# A minibinder against a HicB-like antitoxin

The target is a HicB-like antitoxin domain protein from the Parcubacteria group. Its site combines a helical face, rich in hydrophobic side chains and edged with charges, with neighbouring strands and a loop.

Target sequence: MKKTRIFTAIYKKVSGGYSTWIEEMPNVISEGKTRKEAERNIKDALSLMLETNFIMSMKDATGKVERSNIKVAA

Starting binder, 82 residues: EPEKVFKELEELLEKEGYKHLVELVKKAEKAFEEGKEDELVKVLKKFNKKQEEAVKSGSLPKDPKMQKAELKLLRVVIKKLR

Folding the sequences together gives this model.
Amino acid sequence: MKKTRIFTAIYKKVSGGYSTWIEEMPNVISEGKTRKEAERNIKDALSLMLETNFIMSMKDATGKVERSNIKVAA
Amino acid sequence: EPEKVFKELEELLEKEGYKHLVELVKKAEKAFEEGKEDELVKVLKKFNKKQEEAVKSGSLPKDPKMQKAELKLLRVVIKKLR
């Protein structure tokens, strides 16, 4: 079951453009010459990292595993 | 070229002195070459965790060049795991 997740991109103005990273996943990092370029690049980096984590998680779930759905109070 | 992608990240990490992370990339490269997908996943998850901790603590700078090399590696890995 897929849900849209909201992430926070941080932008820091630097010489030659912007440095950018994901606040919730600070090892997801990018840059761009403009704010728009930095935004596109960080979205691409985040998407790739999330896809990789998902595929690796699916590889862990092969074989004998048990699954349950859990709900937590917000 | 998978070998080139792994070596690029190894060289960047080595230049900056992150020996533990270099060793993890080398282990991932070996697992990739040997087709050991379970080991590859295990090592890369450890790499991601160590890198995230290092960025949060400030011991690893937020380096777009290094991240770009990592993303190239992840693209190669995804292709193999699919």

Every structure and effect here is computed, with no assay behind any verdict. Each step changes the template, the best binder so far, and is compared with it. The starting binder meets the site mainly through helices 3 and 4.

## Helix 4 and its neighbours

What happens with Glu52→Lys, Pro64→Lys and Leu71→Arg? Predicted affinity holds steady, and the template stays. Lys52 still touches target Asn27, Lys64 forms a salt bridge with target Glu31, and Arg71 hydrogen-bonds to the backbone of target Ile29. Lost contacts, including Pro64's with target Ile29 and Ser30, may offset these gains.

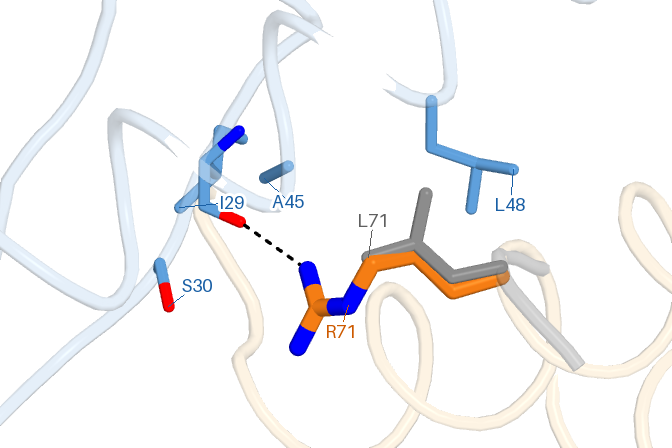
Leu71→Arg near target Ile29, Ser30, Ala45 and Leu48, with the old side chain gray, the new orange and the target blue. The close-ups each come from a single predicted structure, whose polar contacts are dashed; only those that persist from model to model count as bonds in the text.

How about Gln51→Thr, Leu71→Phe and Leu81→Asp? They are expected to hurt, and no reliable binding mode emerges. The original residues lie against target Asn27, Ala45/Leu48 and Ile55/Lys59, respectively. Aspartate is probably a poor partner for target Ile55, though any of the three could be responsible.

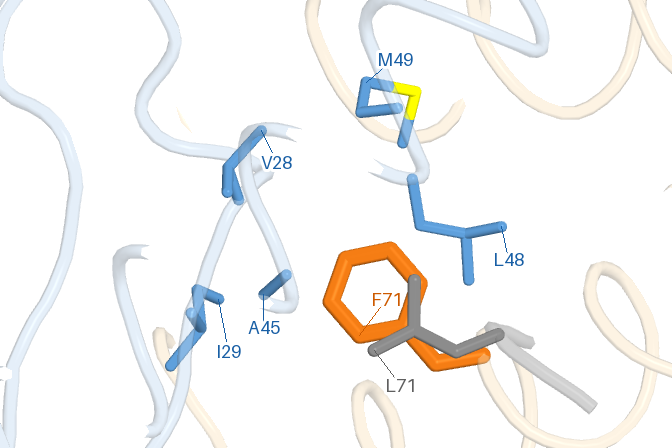
Leu71→Phe near target Val28, Ile29, Ala45, Leu48 and Met49.

Now take Glu52→Asp, Glu70→Leu and Arg82→Tyr: what follows? Predicted affinity falls, leaving the binder's placement uncertain. Aspartate shortens the reach toward target Asn27, leucine replaces a residue that only grazes target Met49, and tyrosine cannot keep Arg82's salt bridge with target Glu51.

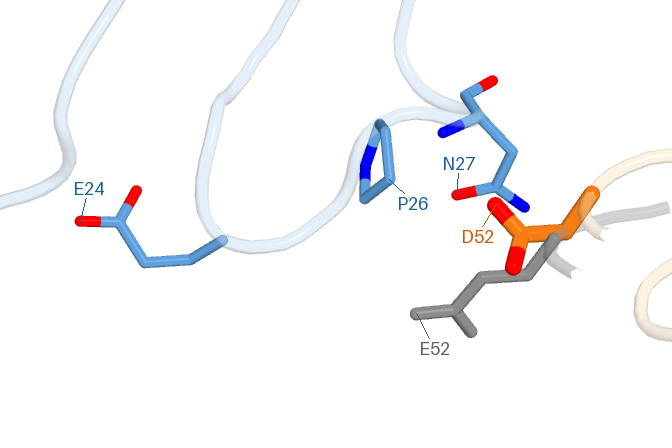
Glu52→Asp near target Glu24, Pro26 and Asn27.

What do Val55→Trp, Leu74→Gln and Ile78→Glu do? They are predicted to be harmful, with no dependable complex. Tryptophan may crowd target Pro26 and Asn27, where valine sits. Glutamine brings polarity against target Met49 and Thr52, and glutamate could repel target Glu51.

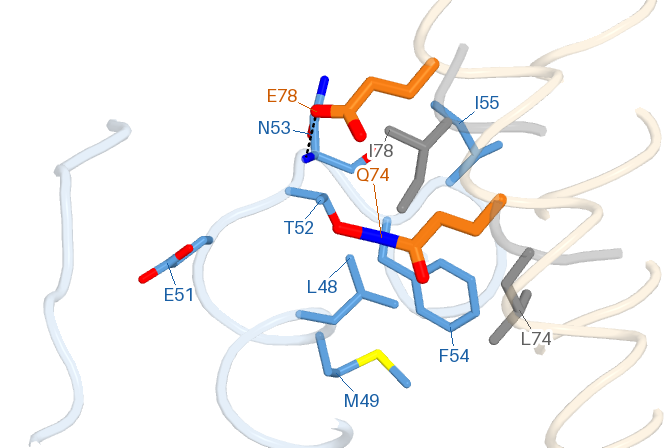
Leu74→Gln and Ile78→Glu near target Leu48, Met49, Glu51, Thr52 and Ile55.

And Gln51→Gly, Leu71→Ile and Ile78→Arg? These are expected to hurt, and the docking becomes uncertain. Arginine might pair with target Glu51, but it replaces Ile78's packing on target Glu51, Thr52 and Ile55. Glycine and isoleucine also favor helices less than the residues they replace.

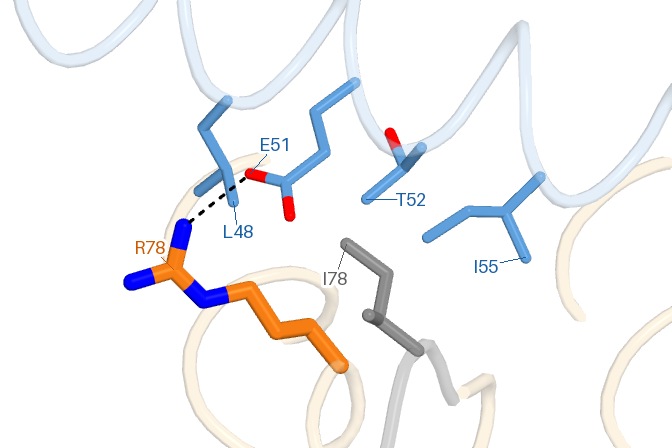
Ile78→Arg near target Leu48, Glu51, Thr52 and Ile55.

Where do Gln67→Ile, Ile78→Tyr and Arg82→Thr lead? Predicted affinity drops, without a trustworthy pose to inspect. The changes affect Gln67's contact with target Ile29 and two residues resting on target Ile55. Tyrosine may be too bulky there, but nothing isolates it.

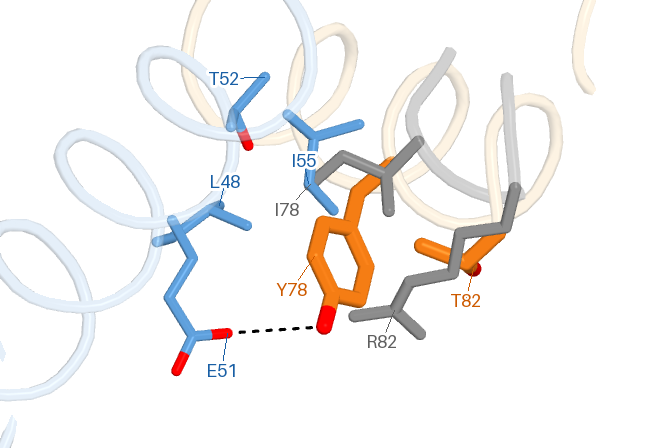
Ile78→Tyr and Arg82→Thr near target Leu48, Glu51, Thr52 and Ile55.

What of Leu60→Tyr, Glu70→Gln and Leu71→Ser? The set is expected to help and becomes the template. The contacts offer little explanation: Tyr60 has no steady partner, Gln70 still grazes target Met49, and Ser71 gives up most of leucine's packing on target Ala45 and Leu48. Binder Glu52 does gain contact with target Pro26.

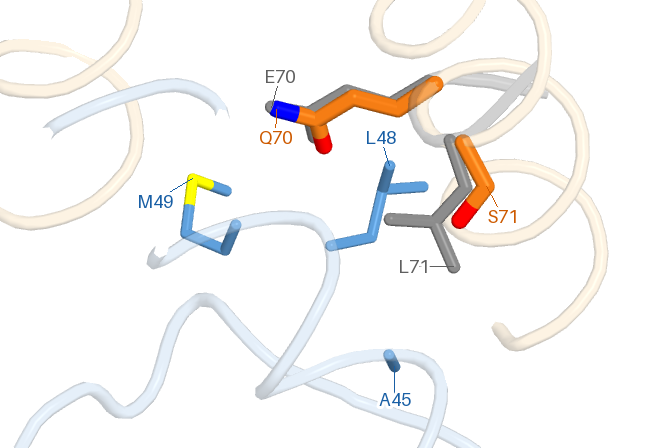
Leu71→Ser and Glu70→Gln near target Ala45, Leu48 and Met49.

## Around target Ile55, Met56 and Lys59

How does the binder take Leu44→Asp, Val55→Tyr and Leu81→Ile? Predicted affinity falls sharply, and no convincing pose remains. Aspartate puts a charge where leucine covers target Met56, probably at a cost. Tyrosine adds bulk by the target's loop, and isoleucine reshapes the contact with target Ile55 and Lys59.

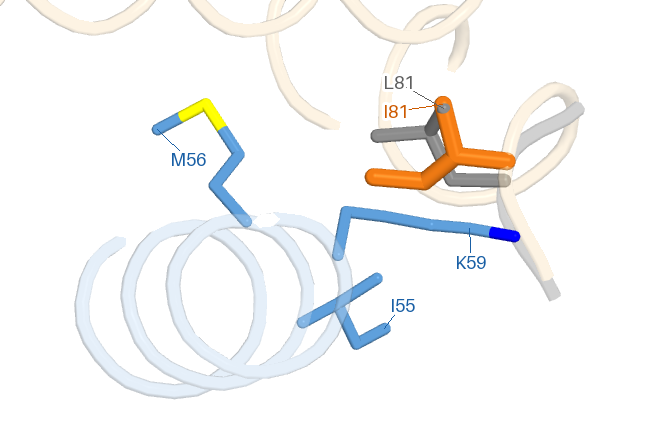
Leu81→Ile, laid onto the earlier design's pose, near target Ile55, Met56 and Lys59.

What comes of Glu37→Pro, Leu81→Tyr and Arg82→Gln? They are predicted to be harmful. Salt bridges to target Lys59 and Glu51 disappear, and Tyr81 keeps target Lys59 but loses Ile55. Target Met56 trades binder Leu44 and Lys45 for Leu40 and Val77, suggesting that the helices shift.

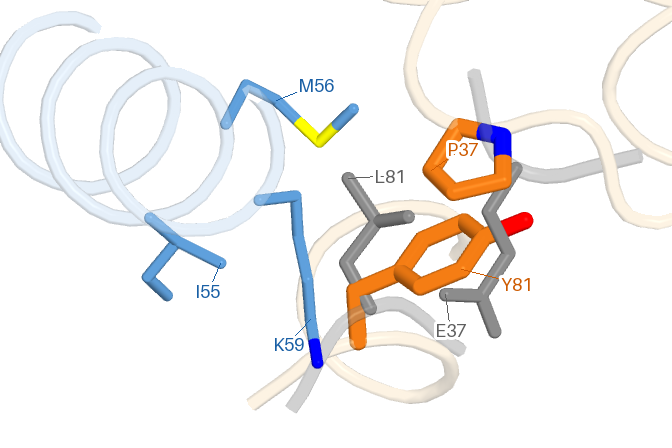
Leu81→Tyr and Glu37→Pro near target Ile55, Met56 and Lys59.

## The target's loop and strands, and the Glu51 edge

Suppose we make Val55→Gly, Gln67→Gly and Arg82→Gln? Predicted affinity rises, and all three enter the template. The glycines merely brush target Pro26 and Ile29, and Gln82 forfeits the salt bridge with target Glu51. However, binder Lys62 gains a backbone hydrogen bond to target Ser19, and Gln70 bonds to the backbone of target Asn27. Smaller side chains may let the surfaces settle closer.

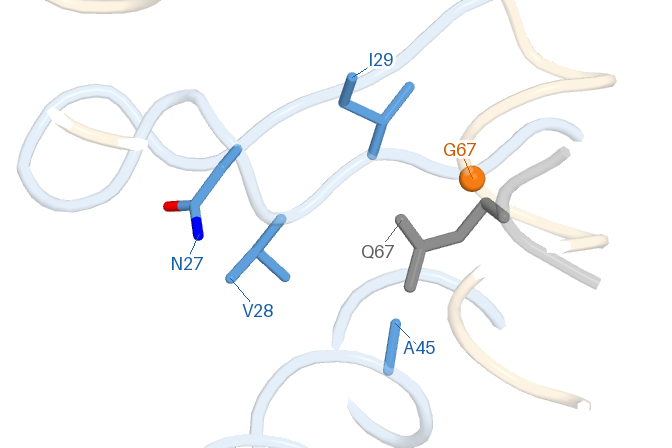
Gln67→Gly near target Asn27, Val28, Ile29 and Ala45.

What does Gln51→Ala do alone? It is expected to help, and it is carried forward. Alanine loses the hydrogen bond to target Asn27 but still packs there, while binder Tyr60 now reaches Asn27 and binder Asn48 reaches target Met49. A small, helix-favoring residue seems to make room for its neighbours.

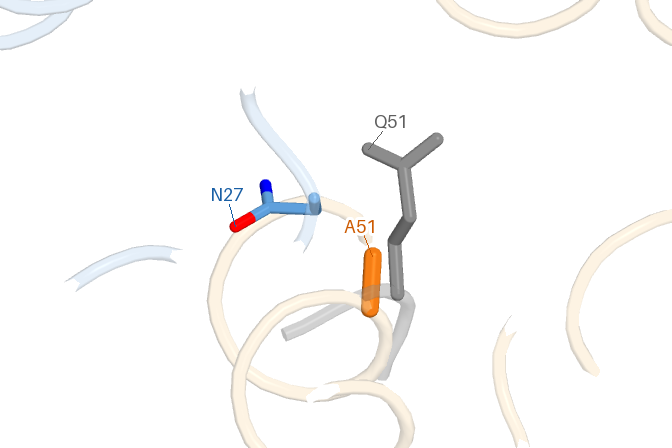
Gln51→Ala beside target Asn27.

What about Val22→Ala, Leu44→Val, Met66→Ile and Ile78→Lys? Together they are predicted to be helpful, giving a new template. Positions 22 and 66 have no steady target contact, and Val44 keeps target Met56. Lys78 lays its hydrocarbon stem on target Leu48 and Ile55 and forms a salt bridge with target Glu51. That pairing may contribute, although the earlier Arg78 set cautions that positive charge is no guarantee.

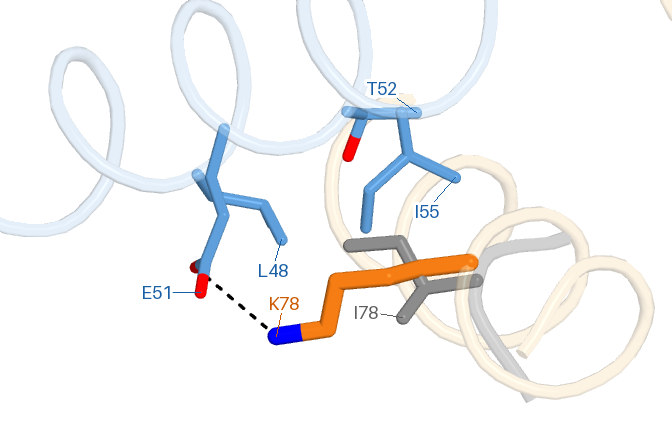
Ile78→Lys near target Leu48, Glu51, Thr52 and Ile55.

How does Pro64→Lys fare by itself? Predicted affinity falls, so proline stays. Both residues pack on target Glu31, and this time lysine forms no salt bridge. The contacts leave the loss unexplained; perhaps proline steadies the start of helix 4 in this template.

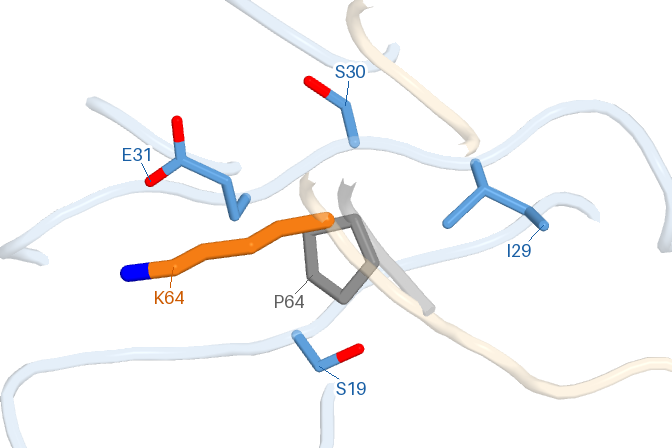
Pro64→Lys near target Ser19, Ile29, Ser30 and Glu31.

## Along helix 3

What results from Val41→Ile, Lys45→Gln and Glu52→Phe? They are predicted to be harmless but no better, and are not kept. Ile41 reaches target Lys59 as well as Met56, and Phe52 turns glancing contacts into packing on target Met25 and Pro26. Losing Lys45's salt bridge with target Asp60 may cancel those gains.

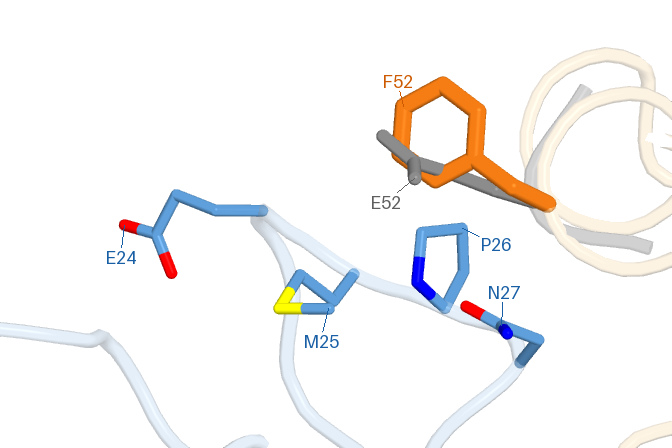
Glu52→Phe near target Glu24, Met25, Pro26 and Asn27.

And if we try Val41→Phe, Asn48→Trp, Gly55→Trp and Leu74→Ser? They are expected to hurt badly, and the binder finds no assured placement. Three large rings may crowd the interface. Asn48's hydrogen bond to target Asn53 is given up, and serine is too small to replace Leu74 against target Leu48, Met49 and Thr52.

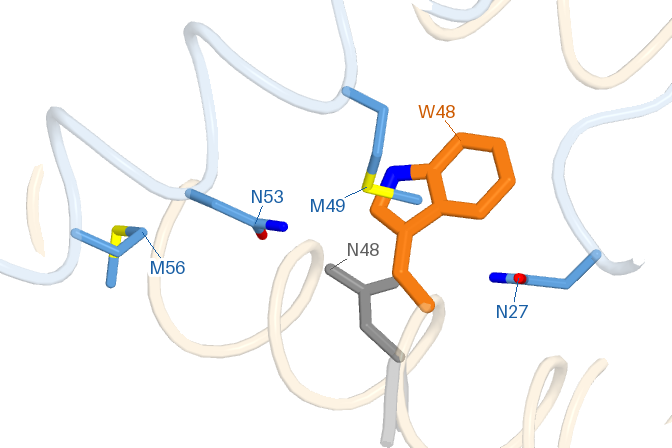
Asn48→Trp near target Asn27, Met49, Asn53 and Met56.

What follows from Val44→Met, Asn48→Asp, Ala51→Val and Ser71→Asp? Predicted affinity drops steeply. Met44 and Val51 keep their partners, target Met56 and Asn27. Asp48, though, loses the hydrogen bond to target Asn53 and the packing on target Met49, while Asp71 presses against target Leu48. Charges on this hydrophobic surface are a plausible cause.

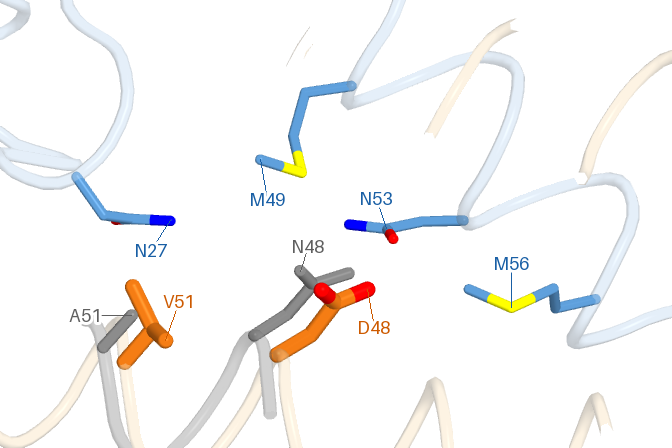
Asn48→Asp and Ala51→Val near target Asn27, Met49, Asn53 and Met56.

How about Glu37→Arg, Val41→Asn, Gly55→Trp and Arg75→Tyr? The set is predicted to be very harmful. Asn41 hydrogen-bonds to target Asp60 and the Met56 backbone, Trp55 packs on target Trp21, Pro26 and Ile29, and Tyr75 keeps target Leu48. Yet Arg37 loses the salt bridge with target Lys59, and binder Ala51 and Leu81 slip off target Asn27 and Ile55. Tryptophan may wedge the surfaces apart.

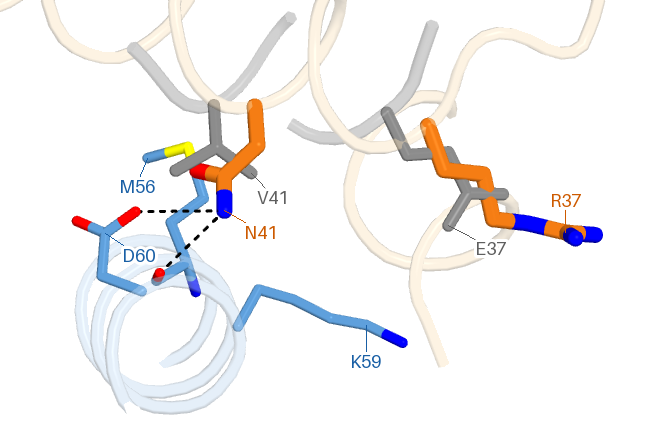
Val41→Asn and Glu37→Arg near target Met56, Lys59 and Asp60.

What do we get from Tyr18→Leu, Val41→Ile and Glu52→Leu? Predicted affinity rises, and the changes are kept. Leu18 has no steady target contact. Ile41 again spans target Met56 and Lys59, and Leu52 rests on target Met25 where glutamate only skimmed the loop. Unlike the earlier Ile41 set, this one retains Lys45, which may account for the difference.

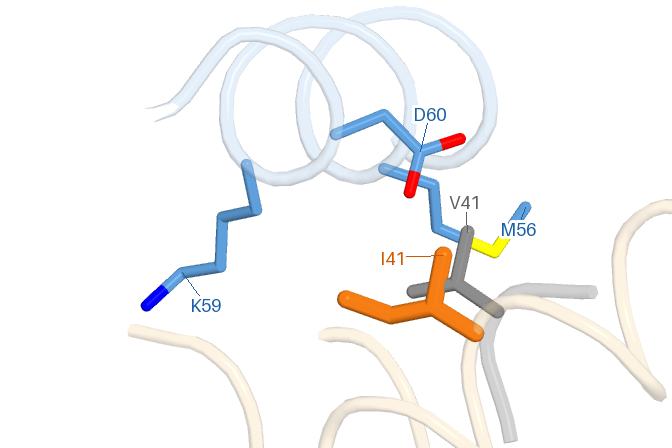
Val41→Ile near target Met56, Lys59 and Asp60.

## What the target wants

That last template is the best design overall, with a confidently modelled interface and far higher predicted affinity than the start.

Its sequence: EPEKVFKELEELLEKEGLKHLAELVKKAEKAFEEGKEDELIKVVKKFNKKALEAGKSGSYPKDPKIGKAQSKLLRVVKKKLQ

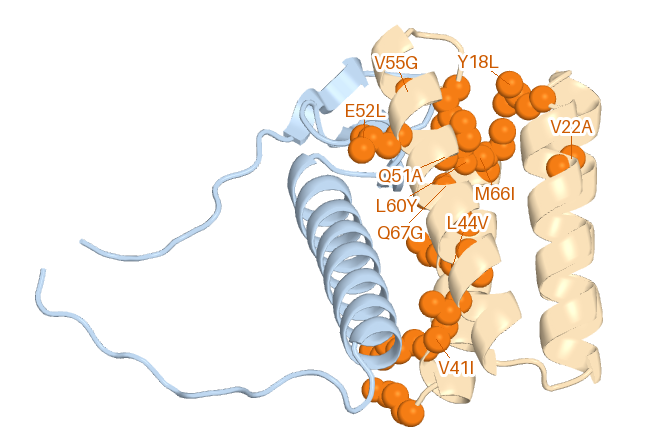
The final complex, with the target pale blue, the binder pale orange and side chains that differ from the start as orange spheres.

The predictions favor moderate-sized hydrophobic side chains at the centre: binder Ile41 and Val44 on target Met56, Leu74 on target Leu48, Met49 and Thr52, and Leu81 on target Ile55 and Lys59. Around them they favor complementary polar groups, with binder Glu37, Lys45, Lys68 and Lys78 meeting target Lys59, Asp60, Glu31 and Glu51, respectively, and binder Asn48 bonding to target Asn53.

Toward the target's loop and strands, they favor small residues at binder positions 51, 55 and 67, leucine at 52 and proline at 64, with Tyr60 and Gln70 meeting target Asn27. They disfavor aromatic bulk at binder position 55, acidic residues on the hydrophobic face and polar replacements for Leu74. Only Ala51 and the preference for Pro64 rest on single changes; the remainder is inferred from combinations and modelled contacts.